Scientist: The target is Immunity protein 35 from Spirosoma, or possibly one domain of it: MRYIVVFAQQEIGYAVGFDNTSDAHDFLFWGYEEYDLVPYGIFDALTGEVWPYEHRGERISDVDDQIISRTALDYLKAAIRHTT

The starting design is a 94-residue minibinder: HRMTLKEKTARLHRDIANFADVITEIAKEQGLENADELRKKIHAYIESKPDGSPYDVFAQVYKMLAAELSPPVLAFLNLQAADMYKLIDRILSQ

Structure prediction before any mutation:
């Protein structure tokens, strides 16, 4: 899981890992279109880059990039711990 | 913009350094006491090789990380290593 999507649902922050950008983007796109998901962005765990989410060319949230990276890193730390 | 070899090398050195920062941050959370020192040593190594092949630089950074990492963090490093070689290949072939 190289690409960690970060989003909110019912004002609670979440993260989910994907192996490619297409799946990561599709998760956020359809989550915003079809569900009550507020997309924040994608963290690239290989390069450390943050990609704030834009829906049809417009940024959906004002969340700080550091919130995206911190949430994603917390997810990775927990996920790695579970793989023993 | 078409990148020169020098520009590609600098970009990849930065990507390798940022990757090491991700790995050492995870290792620090999992109890590696020398994580900040390891990060600094890796940055110093990369800075000492401004013209170093990204392949050689990453191989050495990998060795420095792998020597210190617990098995779960090492497994994560190994999963990402293939993607780092793909990134190096892609940038250098542009």
């Amino acid at each position: 899981m190289r690409y960690i999507v970060v989003f909110a649902q019912q004002e609670i922050g979440y993260a989910v890992g994907f192996d490619n950008t297409s799946d990561a983007h599709d998760f956020l796109f359809w989550g915003y279109e079809e569900y009550d998901l507020v997309p924040y962005g994608i963290f690239d765990a290989l390069t450390g880059e943050v990609w704030p989410y834009e829906h049809r060319g417009e940024r959906i949230s004002d969340v700080d990039d550091q919130i995206i990276s911190r949430t994603a890193l917390d997810y990775l730390k927990a996920a790695i711990r579970h793989t023993t | 913009h078409r990148m020169t070899l020098k520009e590609k090398t600098a970009r990849l050195h930065r990507d390798i350094a940022n990757f090491a920062d991700v790995i050492t941050e995870i290792a620090k959370e999992q109890g590696l006491e020398n994580a900040d020192e390891l990060r600094k040593k890796i940055h110093a190594y990369i800075e000492s090789k401004p013209d170093g092949s990204p392949y050689d630089v990453f191989a050495q950074v990998y060795k420095m990380l792998a020597a210190e990492l617990s098995p779960p963090v090492l497994a994560f490093l190994n999963l990402q290593a293939a993607d780092m070689y793909k990134l190096i290949d892609r940038i250098l072939s542009q």

How does it sit?

Colleague: The structures and outcomes here all come from computation, with no experimental test behind them. On the binder's helix 1, Asp15, Asn18 and Phe19 meet the target loop carrying Leu46 and Thr47, while Glu25, Ile26 and Glu29 face the target helix bearing Leu76, Lys77, Ile80 and Arg81. On helix 4, binder Phe76 rests against that same helix, and Asp83, Met84 and Leu87 gather around target Leu46.

Scientist: With that as the template, what does the substitution Ile26Tyr do?

Colleague: It is predicted to impair binding. Isoleucine lies against target Leu76 and Ile80, whereas the tyrosine candidate cannot be placed reliably. The ring may be too bulky there.

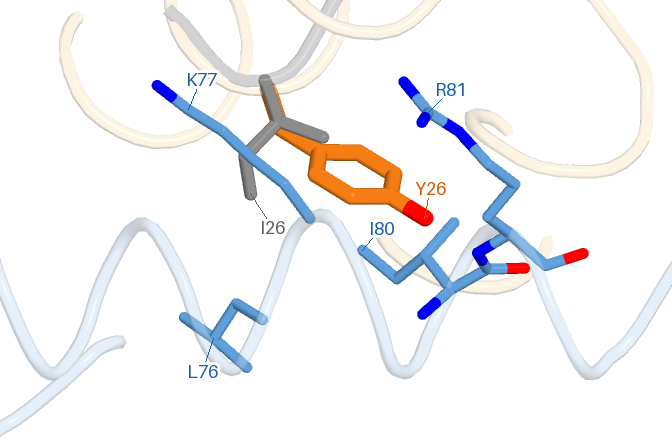
Ile26Tyr overlaid on the template's pose, with the old side chain gray, the new one orange, and target Leu76, Lys77, Ile80 and Arg81 blue. These views use one predicted model apiece and draw its polar contacts as dashes; some don't hold up in repeat predictions, and the text doesn't count them.

Scientist: What about Gln30Arg?

Colleague: Predicted affinity decreases. Glutamine only grazes target Lys77, Ile80 and Arg81. Arginine's placement is uncertain, but the two basic neighbours could repel it.

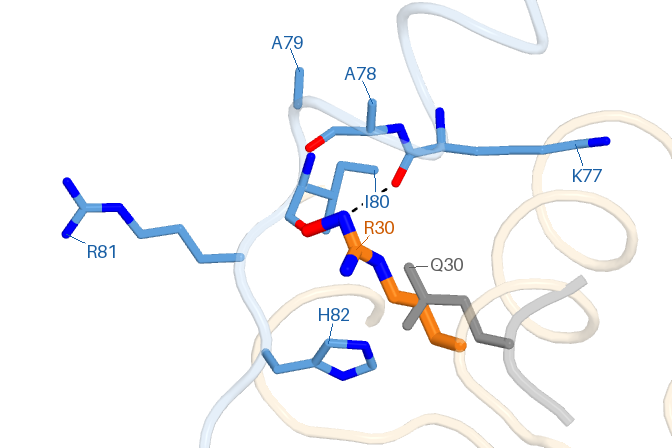
Gln30Arg beside the target stretch from Lys77 to His82.

Scientist: And Val22Tyr?

Colleague: That is expected to reduce affinity. Valine lightly touches target Phe43, Ala45, Gly48 and Leu73. No dependable arrangement emerges with tyrosine, perhaps for lack of room.

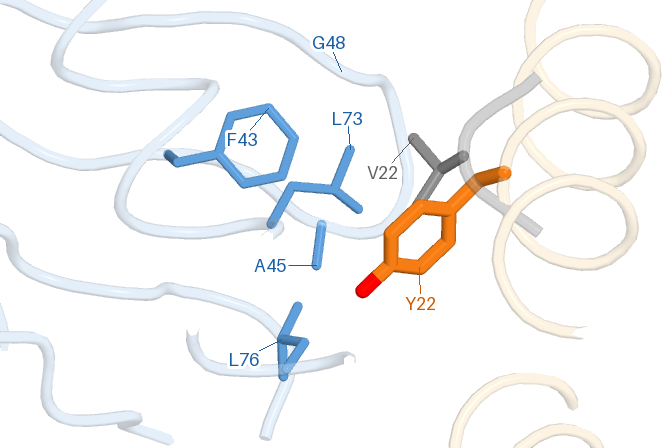
Val22Tyr with target Phe43, Ala45, Gly48 and Leu73.

Scientist: How does Glu29Lys fare?

Colleague: It is predicted to diminish binding. Glutamate lies along target Lys77 and forms a salt bridge with Arg81. The new geometry is unclear, but lysine cannot supply that negative charge.

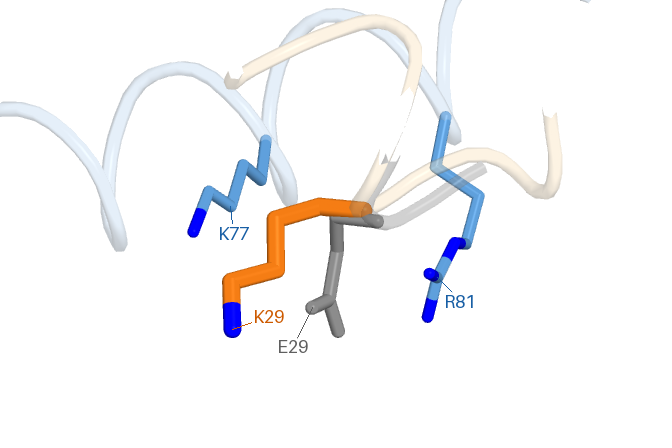
Glu29Lys overlaid on the template's pose, near target Lys77 and Arg81.

Scientist: What happens with Asn18Ile?

Colleague: Predicted affinity falls. Asparagine hydrogen-bonds to the backbone of target Thr47, which an isoleucine side chain cannot do. That may be the cause, though this candidate's position is unresolved.

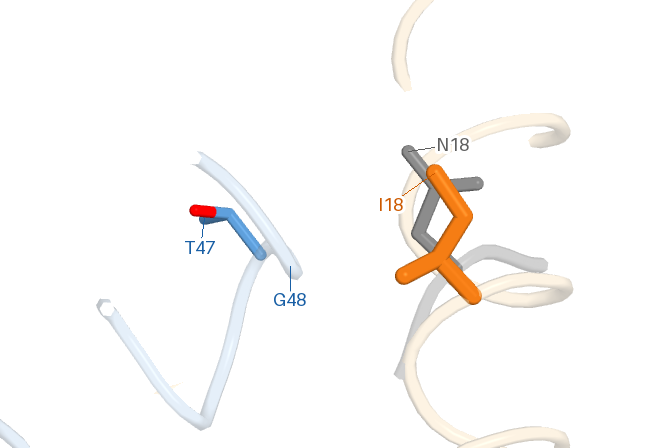
Asn18Ile beside target Thr47 and Gly48.

Scientist: And Leu87Ile?

Colleague: It is predicted to impair binding. Leucine leans on target Leu46, and the isoleucine version yields no trustworthy complex to compare.

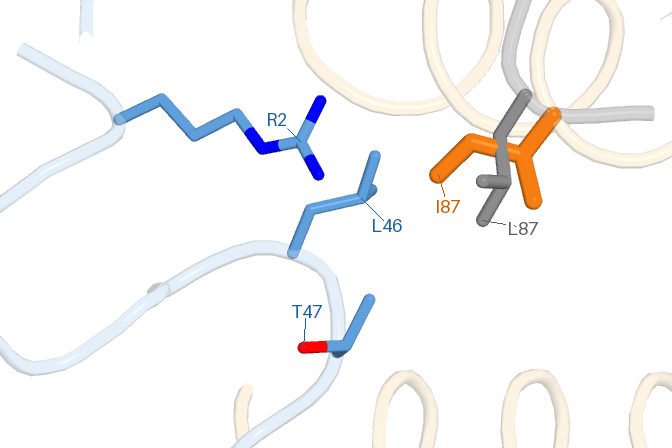
Leu87Ile with target Arg2, Leu46 and Thr47.

Scientist: What does Glu29Asp do?

Colleague: Predicted affinity increases greatly, and this becomes the template. Aspartate keeps both the contact with target Lys77 and the salt bridge to Arg81, so the contacts alone don't explain the gain. A shorter side chain may give up less freedom on pairing.

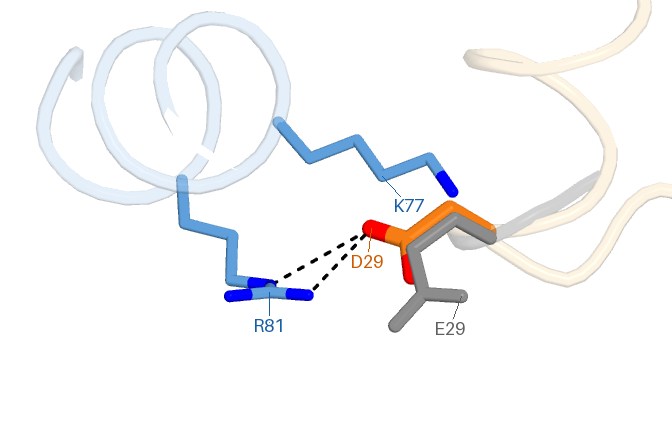
Glu29Asp facing target Lys77 and Arg81.

Scientist: What about Gln80Trp on that template?

Colleague: It is expected to reduce affinity sharply. Glutamine just brushes target Met1, Arg2 and Leu46, while tryptophan presses against target Arg2, Ala45 and Leu76. Despite the closer contact, the large, rigid ring may fit awkwardly.

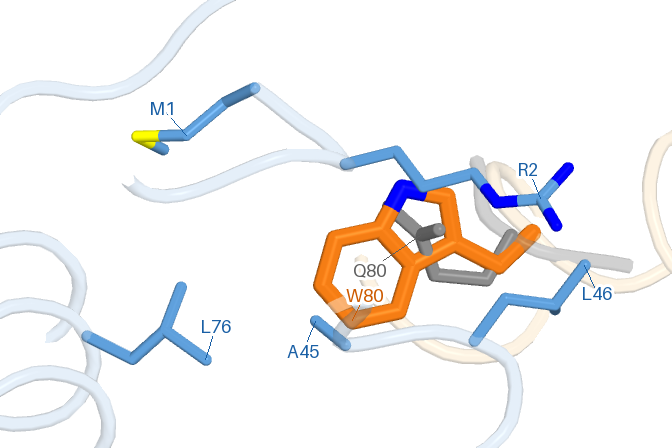
Gln80Trp among target Met1, Arg2, Ala45, Leu46 and Leu76.

Scientist: And Leu87Ile, now with binder Asp29 present?

Colleague: Predicted affinity drops steeply. Isoleucine still meets target Leu46, but binder Asp83 no longer does. Branching nearer the backbone may disturb how helix 4 sits.

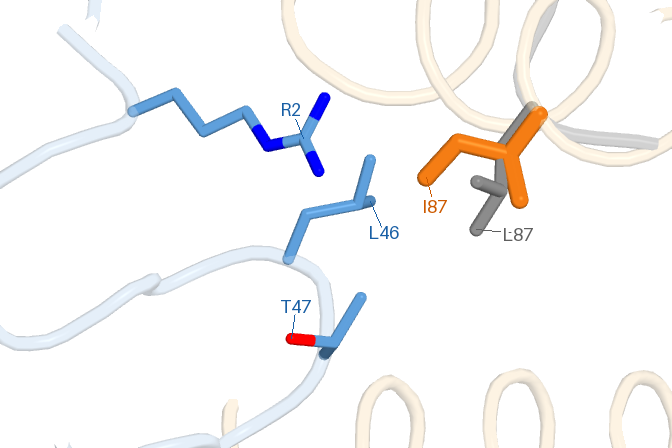
Leu87Ile near target Arg2, Leu46 and Thr47.

Scientist: How about Phe76Tyr?

Colleague: This is predicted to improve binding and is carried forward. The ring stays against target Leu76 and Ile80, and the added hydroxyl allows a hydrogen bond to the backbone of target Met1, a plausible source of the gain. Binder Ile26 also picks up contact with target Leu76.

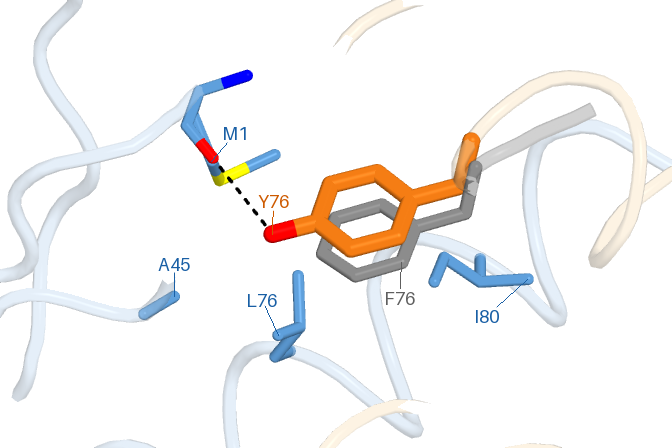
Phe76Tyr with target Met1, Ala45, Leu76 and Ile80.

Scientist: What does Phe19Ile/Tyr76Leu do?

Colleague: The pair is predicted to diminish binding greatly. Binder Ile19 still contacts target Leu46. The new leucine keeps target Ile80 but loses target Leu76 and the bond to Met1. Meanwhile, binder Asn18 shifts its hydrogen bonding from the backbone of target Thr47 to those of Ala45 and Leu46. Losing tyrosine looks costly, but neither substitution is isolated.

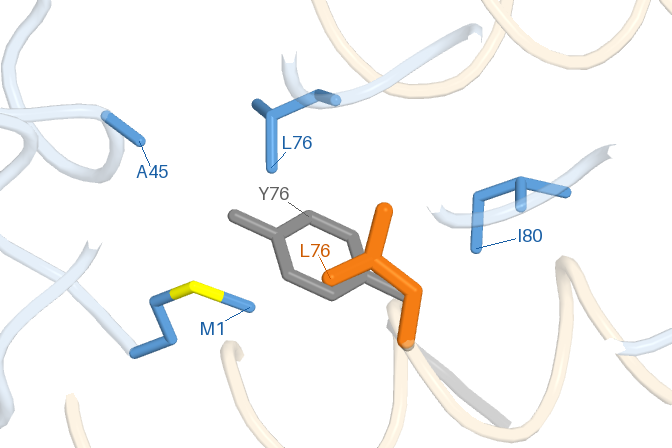
Tyr76Leu with target Met1, Ala45, Leu76 and Ile80.

Scientist: And Gln80Met?

Colleague: It is expected to enhance affinity and joins the template. Glutamine by now rests on target Arg2 and Leu46; methionine keeps both and adds Ala45. Binder Asn18 also settles against target Thr47. A flexible, nonpolar chain probably follows this surface better than an amide or a broad ring.

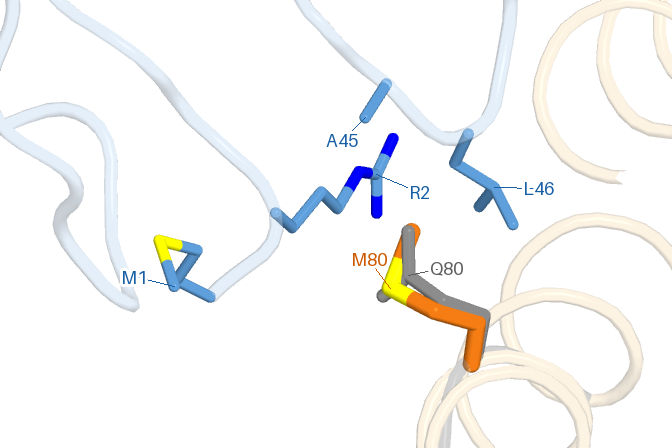
Gln80Met beside target Met1, Arg2, Ala45 and Leu46.

Scientist: What about Met84Phe?

Colleague: Predicted affinity decreases. Either side chain reaches target Leu46, but binder Asn18 loses its packing against target Thr47. The stiffer ring may shift the binder along the loop.

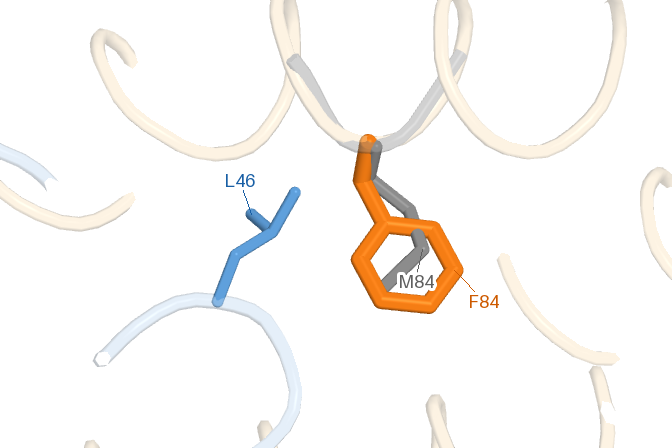
Met84Phe beside target Leu46.

Scientist: How does Asp29Glu/Met80Arg fare?

Colleague: It is predicted to impair binding severely. Glutamate retains target Lys77 and the Arg81 salt bridge, and also lies against Arg81. The new arginine stays on target Arg2 and bonds to the Met1 backbone, but abandons Ala45 and Leu46. Both substitutions may contribute, since one reverses an earlier gain and the other removes nonpolar packing.

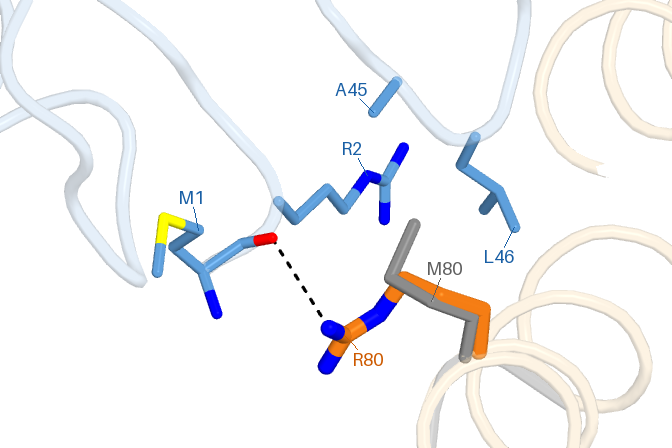
Met80Arg with target Met1, Arg2, Ala45 and Leu46.

Scientist: And Asp29Tyr/Met84Ile?

Colleague: A large decrease in affinity is predicted. Tyrosine still touches target Lys77 but forfeits the salt bridge to Arg81, while isoleucine keeps methionine's contact with target Leu46. The missing charge is a likely factor, though the effects cannot be separated.

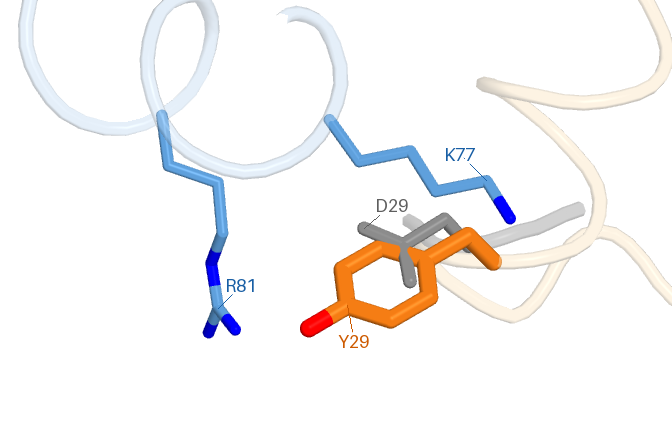
Asp29Tyr facing target Lys77 and Arg81.

Scientist: What happens with Asp15Pro/Glu25Arg?

Colleague: Together they are expected to reduce affinity markedly. Aspartate's contact with target Thr47 gives way to proline's glancing touch on Leu46. Glutamate pairs with target Arg70 and Lys77 in this template, whereas arginine merely skims Leu73. Binder Tyr76 also loses its bond to target Met1. Helix distortion by proline, charge repulsion or both could be responsible.

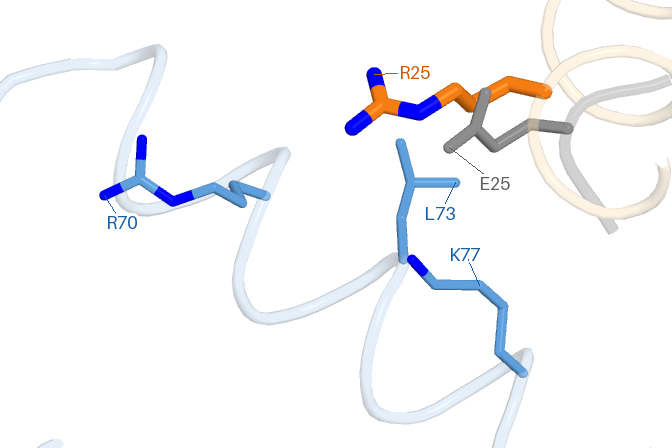
Glu25Arg near target Arg70, Leu73 and Lys77.

Scientist: What about Ile26Leu/Leu79Glu?

Colleague: This pair is predicted to boost binding, and both are kept. Binder Leu26 holds on to target Leu76 and Ile80 and adds Lys77. Where binder Leu79 scarcely reaches target Met1, glutamate hydrogen-bonds to its backbone, despite the nearby negative charge of target Asp19. Either new contact could account for the gain.

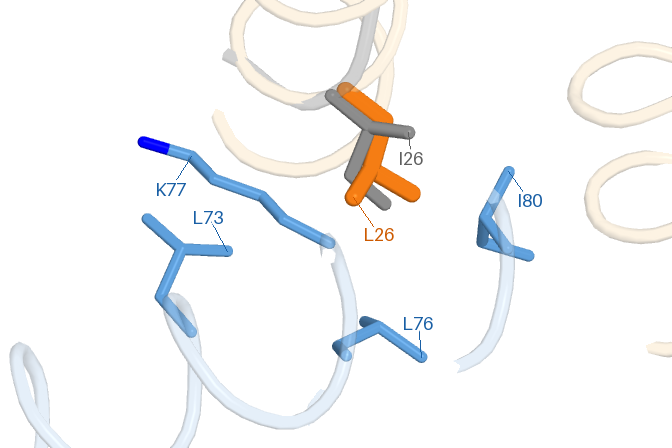
Ile26Leu among target Leu73, Leu76, Lys77 and Ile80.

Scientist: Which candidate comes out best overall?

Colleague: The one carrying Ile26Leu/Glu29Asp/Phe76Tyr/Leu79Glu/Gln80Met, with a confidently modelled interface and predicted binding far better than the start's: HRMTLKEKTARLHRDIANFADVITELAKDQGLENADELRKKIHAYIESKPDGSPYDVFAQVYKMLAAELSPPVLAYLNEMAADMYKLIDRILSQ

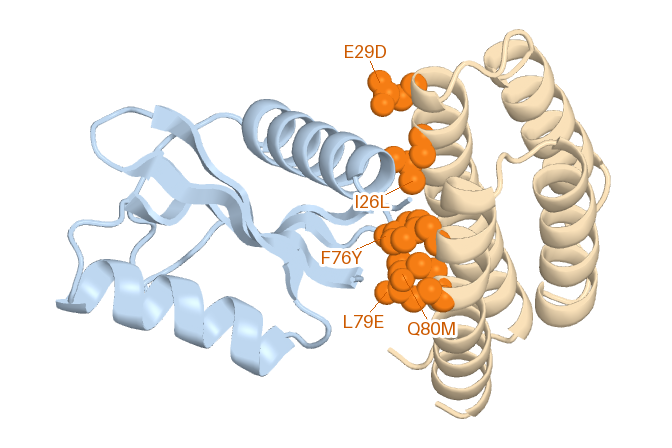
The whole final complex, with the target pale blue, the binder pale orange and side chains that differ from the start as orange spheres.

Scientist: So what does this target want from a binder?

Colleague: On helix 1, the predictions favor acidic residues at binder positions 25 and 29, facing target Lys77 and Arg81, especially the short aspartate at 29. Aliphatic Val22 and Leu26 cover the target's nonpolar patch around Phe43, Leu73, Leu76 and Ile80, while binder Asp15 and Asn18 hold target Thr47.

On helix 4, they favor tyrosine at 76, for both packing and a bond to the target's Met1 backbone, and flexible, nonpolar methionine at 80. Binder Glu79 reaches that backbone too, though it is supported only in combination with Leu26. Binder Phe19, Met80, Met84 and Leu87 surround target Leu46.

The predictions disfavor positive charge at binder positions 29 and 30, aromatic rings at 22, 26, 80 and 84, and isoleucine at 18 or 87.